Side chains at the interface of a minibinder and a bacterial cupin

The starting design is a 67-residue minibinder that lays its third strand alongside a strand of its target, a bacterial cupin type-2 domain-containing protein. All structures and binding outcomes here are computed predictions, and none comes from an experiment.

Target sequence: MASTAVEQSISIASVSADLPILKEATTSRVVVNNDVLRVVDFVFDAGQLLTEHASPKAVVVTLLEGEMEFDVAGETTLLSDGGMIYLAPGERHALRAVTPCRMRLVMVNV

Starting binder: IKDPVVNTVKVLQELEDGAIVQLHVEDDKGNEYYVIFRISKARFETLKSLNSGEQRRFMARIVEENQ

Binder residues Y34 and I36 pair with target S28 and T26 through backbone hydrogen bonds. The binder side chains N31, Y33, V35 and F37 rest against that target strand (A25 to R29) and the preceding loop (D18 to E24). Both ends of the binder also reach the loop, and binder K29 forms a salt bridge with target D18. Each variant is compared with the baseline, the best design so far, which at first is the starting design.

The first swap, I1->V, shortens the binder's N-terminal residue, which lies against target P20. The variant ranks far lower. Valine still touches P20, so the contacts do not explain why removing one carbon costs so much.

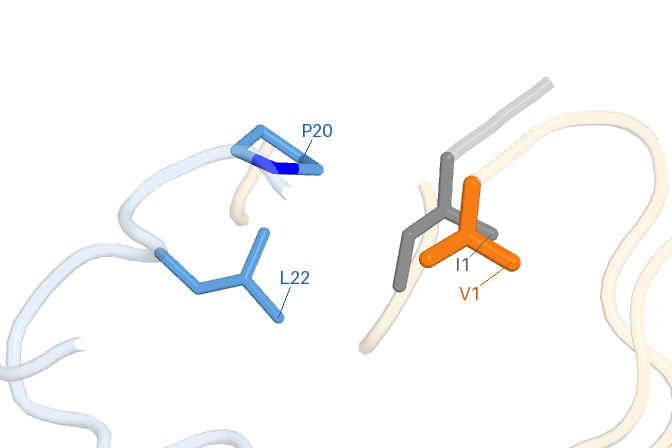
The I1->V swap near target P20 and L22, with the old side chain in gray, the new one in orange and target residues in blue. The close-ups each come from a single predicted structure, whose polar contacts are dashed; only those that persist from model to model count as bonds in the text.

At the binder's other end, Q67 rests on target L22. The swap Q67->W is predicted to weaken binding greatly. Tryptophan touches target L22 and A25 and hydrogen-bonds to the K23 backbone, but elsewhere binder I1 leaves target P20, binder V35 leaves target T27, and binder N66 loses its backbone pairing with K23. The large ring probably makes room for itself by shifting the rest of the interface.

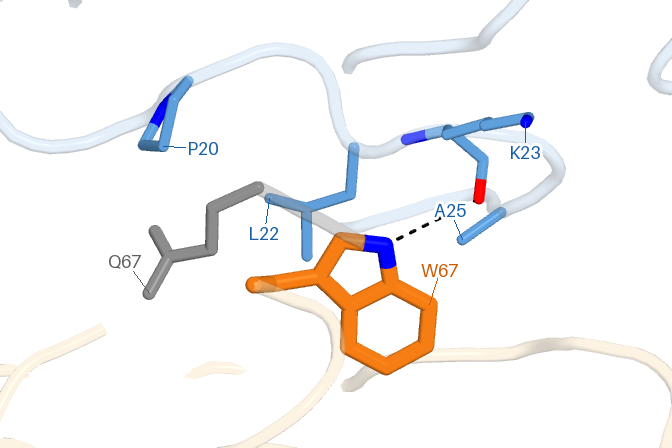
Q67->W with target P20, L22, K23 and A25.

R38->Y changes a residue on the binder's third strand that only grazes target E24. Predicted affinity stays about level, and arginine is retained. Tyrosine reaches E24 just as marginally, which suggests that neither side chain contributes much.

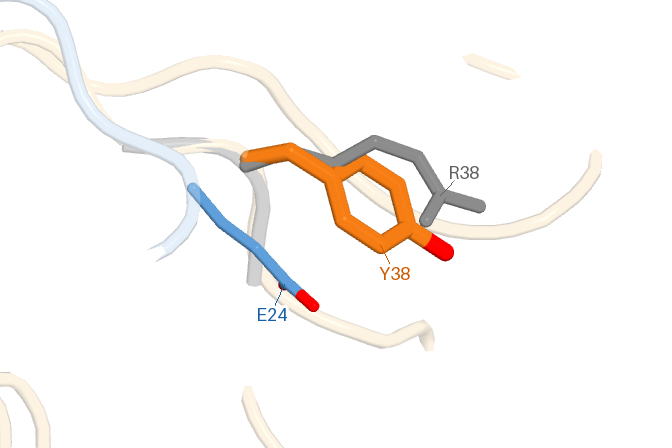
R38->Y beside target E24.

Binder V35 sits on the same strand, against target L22 and T27. With V35->D, predicted affinity falls steeply. No reliable bound arrangement emerges, so new contacts cannot be assigned. A likely cause is the cost of stripping water from a carboxylate in a largely nonpolar site, and aspartate is also a poor strand former.

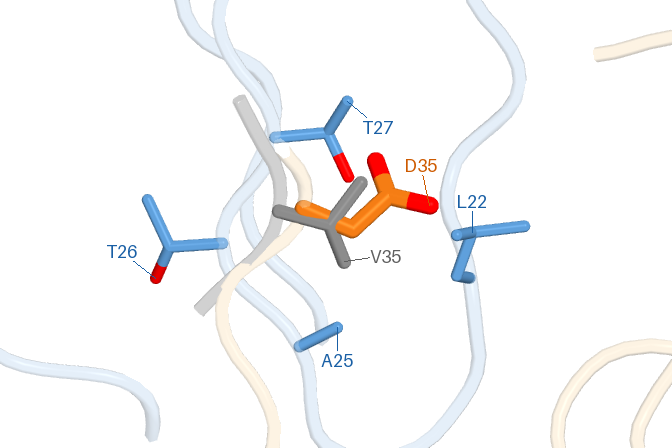
V35->D laid onto the baseline's pose, with target L22, A25, T26 and T27.

Q67->Y replaces the binder's terminal glutamine, which lies on target L22, with tyrosine. This variant is predicted to bind much more weakly. The L22 contact remains, so the contacts give no clear cause, but together with the tryptophan result it suggests that aromatic bulk fits poorly here.

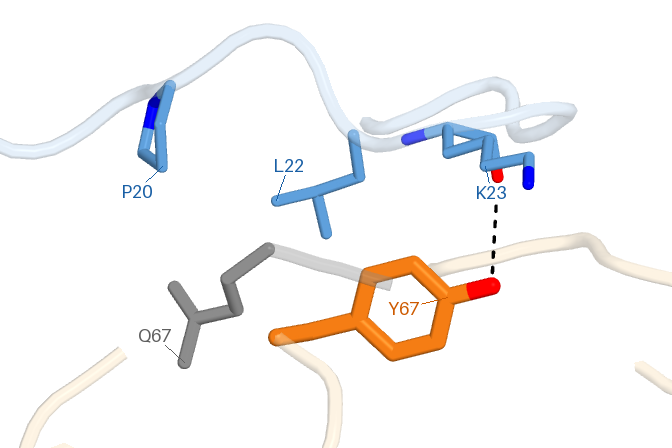
Q67->Y near target P20, L22 and K23.

N66, in the binder's second helix, lies against target K23 and hydrogen-bonds to its backbone through both main chain and side chain. N66->W is computed to be unfavorable. Tryptophan keeps the main-chain bond and touches target K23 and E24, but the side-chain bond is gone. The ring may be too bulky to sit comfortably against this loop.

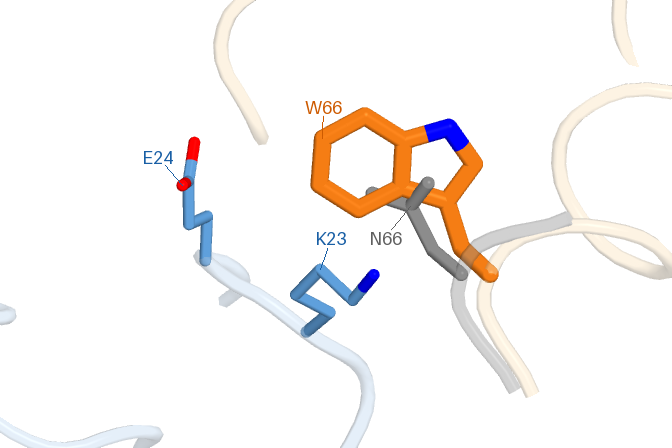
N66->W next to target K23 and E24.

R38->A trims away the binder arginine that brushes target E24. The variant ranks about the same, and the baseline is unchanged. Alanine makes no lasting contact with the target, further evidence that this side chain is dispensable.

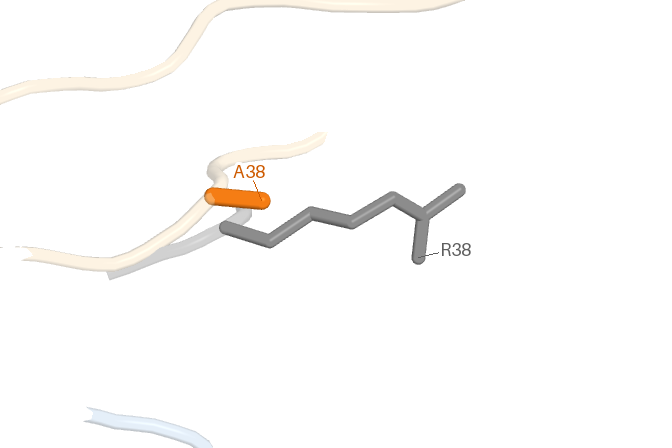
R38->A, with no target residue close enough to be drawn.

Q67->R puts a longer, positively charged side chain where the binder's glutamine meets target L22. Predicted affinity falls. Arginine still touches L22, but binder I1 loses target P20, binder Y33 loses its hydrogen bond to the target D18 backbone, and binder N31 switches its hydrogen bond from target R29 to D18. All three replacements are larger than glutamine, so extra size at this terminus may unsettle the fit.

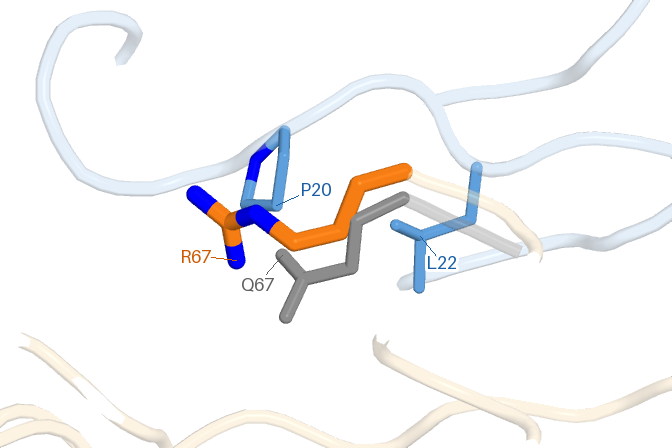
Q67->R with target P20 and L22.

Y34->E alters a binder residue whose backbone pairs with target S28. The variant ranks higher and becomes the baseline. Glutamate keeps that pairing, while binder F37 now reaches target L22 and binder R38 gains a backbone hydrogen bond with target E24. Because the gains lie farther along the strand, replacing the ring may let the two chains settle together over a longer stretch.

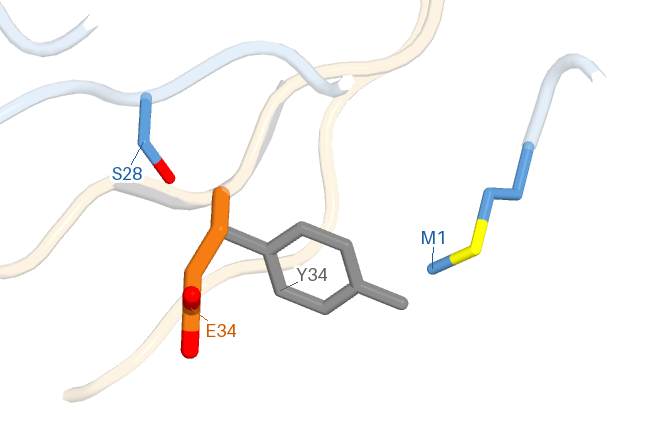
Y34->E near target M1 and S28.

In this baseline, binder F37 contacts target L22, E24 and A25. F37->W is computed to be strongly unfavorable. Tryptophan keeps E24 and A25 and hydrogen-bonds to the target K23 backbone, but it leaves L22, and binder N66 loses its hydrogen bonds and packing with K23. The larger ring appears to displace N66 from the loop, so its new bond comes at a high price.

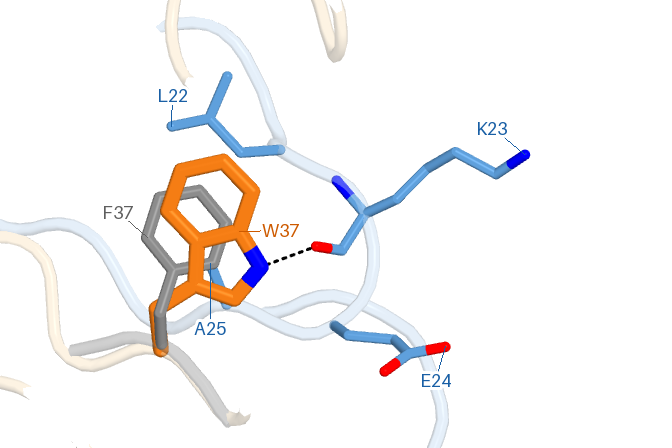
F37->W among target L22, K23, E24 and A25.

E34->L exchanges charge for a nonpolar side chain at the binder position paired with target S28. Predicted binding is essentially unchanged, and glutamate stays. Leucine makes the same backbone bond. Since it serves about as well, the earlier gain probably owes more to removing tyrosine than to adding a negative charge.

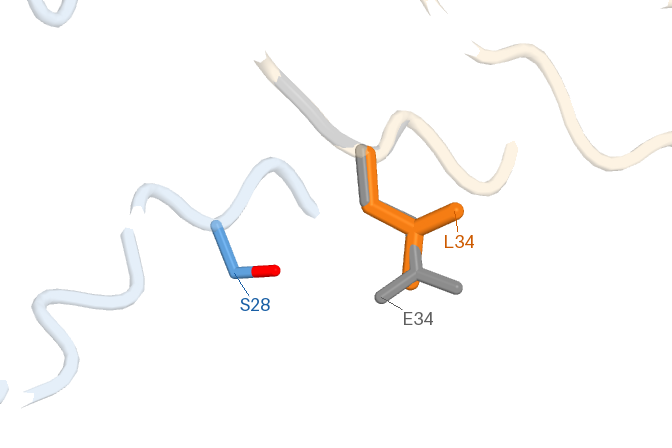
E34->L beside target S28.

N66->S shortens the binder asparagine that packs against and hydrogen-bonds to target K23. The variant ranks level with the baseline, which keeps asparagine. Serine retains only the main-chain bond. The side-chain bond therefore seems optional, making bulk the likelier trouble with tryptophan at this position.

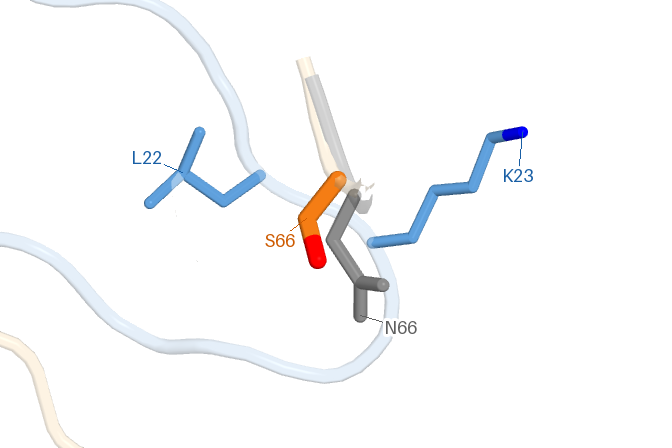
N66->S near target L22 and K23.

Early in the binder's third strand, N31 touches target R29 and hydrogen-bonds to it. N31->I is predicted to strengthen binding, and it joins E34 in the baseline. Isoleucine gives up the hydrogen bond and lies against target D18 and R29, while binder Y33 loses its contact with R29. Charged residues have nonpolar carbons too, and covering them may be worth more than a hydrogen bond that competes with water. Isoleucine's branched shape also suits a strand.

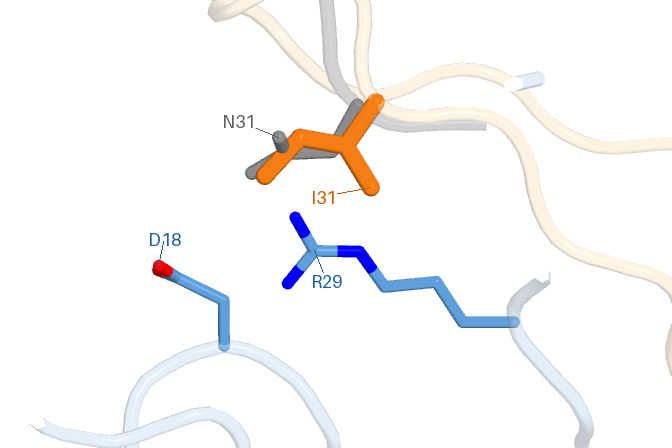
N31->I with target D18 and R29.

N66->E places an acid where the binder's asparagine holds target K23. The variant ranks lower. Glutamate keeps the main-chain bond and the packing, but loses the side-chain bond and forms no salt bridge with the lysine. Binder R38 gains a salt bridge with target E24, while binder F37 slips off target L22. As with tryptophan, a side chain longer than asparagine may disturb the fit against the loop.

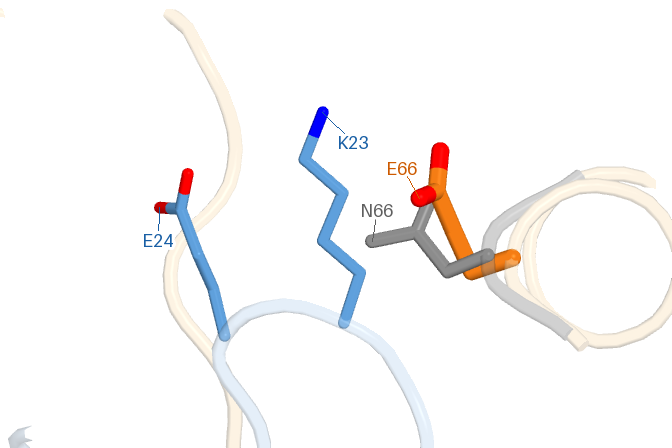
N66->E next to target K23 and E24.

F37->M replaces the binder ring, which now rests on target L22 and A25, with a flexible nonpolar chain. Predicted affinity rises, and methionine is carried forward with I31 and E34. It touches only A25, so added contact does not explain the gain. Given the tryptophan result, a slimmer, more adaptable side chain may fit this spot with less strain.

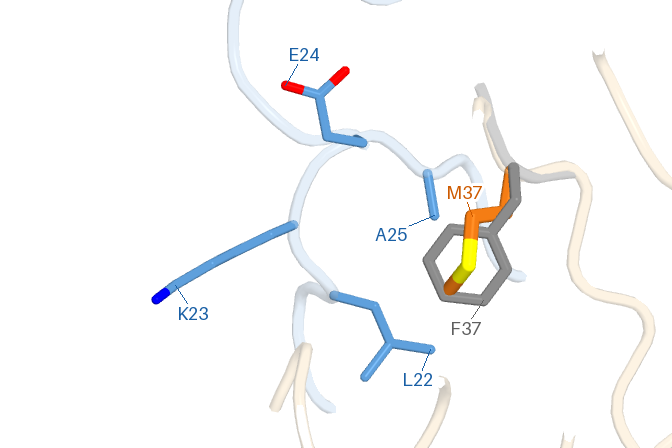
F37->M among target L22, K23, E24 and A25.

V25->A changes a residue on the binder's second strand that has no persistent contact with the target. The swap is computed to be neutral and is not kept. The alanine also stays clear of the target, and although binder M37 now reaches target L22, that contact brings no evident benefit.

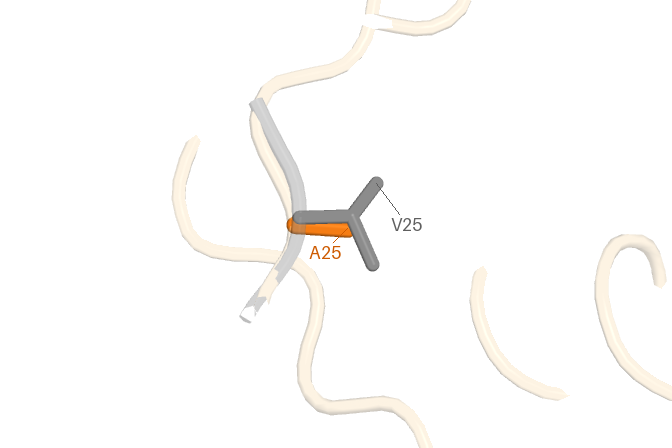
V25->A in the binder, with no target residue near enough to be drawn.

Binder I36 pairs with target T26 through its backbone. After I36->V, predicted affinity holds about steady, and isoleucine remains. Valine makes the same bond, as expected when one strand-favoring residue replaces another at a position that binds through its main chain.

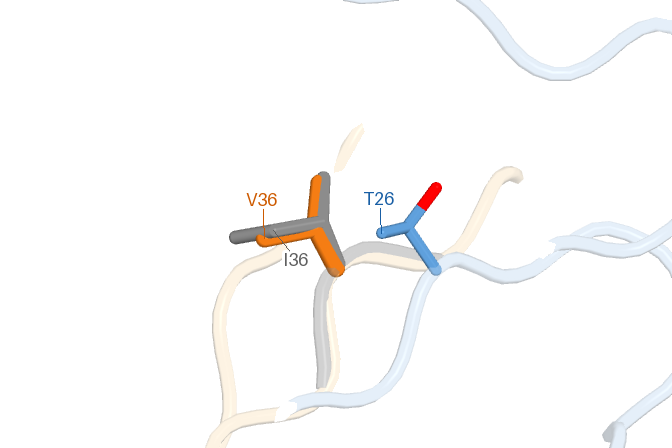
I36->V beside target T26.

The best design overall carries N31->I, Y34->E and F37->M. It ranks far higher than the starting design, and its interface is predicted with confidence.

Final binder: IKDPVVNTVKVLQELEDGAIVQLHVEDDKGIEYEVIMRISKARFETLKSLNSGEQRRFMARIVEENQ

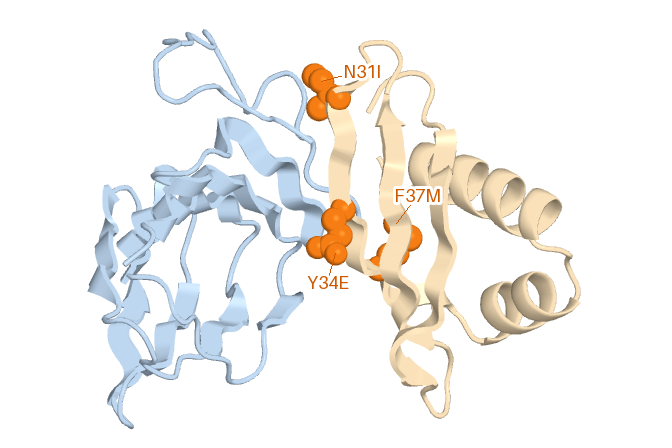
The whole final complex, with the target in pale blue, the binder in pale orange and the side chains that differ from the start as orange spheres.

Against this target, the predictions favor a binder strand whose positions 34, 36 and 38 pair by backbone with target S28, T26 and E24. These positions allow some choice of side chain: glutamate or leucine in preference to tyrosine at 34, isoleucine or valine at 36, and arginine, tyrosine or alanine at 38, at least in the starting design. The side chains that lie on the target do best when largely nonpolar, with isoleucine at 31 against target D18 and R29, valine at 35 against L22 and T27, and methionine at 37 against A25. Binder Y33 and the salt bridge from binder K29 to target D18 persist in the best design, though no variant tests them.

At the target loop, the predictions favor isoleucine over valine at binder position 1, a small polar residue such as asparagine or serine at 66, and glutamine at 67. They disfavor aspartate at 35, tryptophan at 37, and larger side chains at 66 or 67, even where those make new contacts of their own.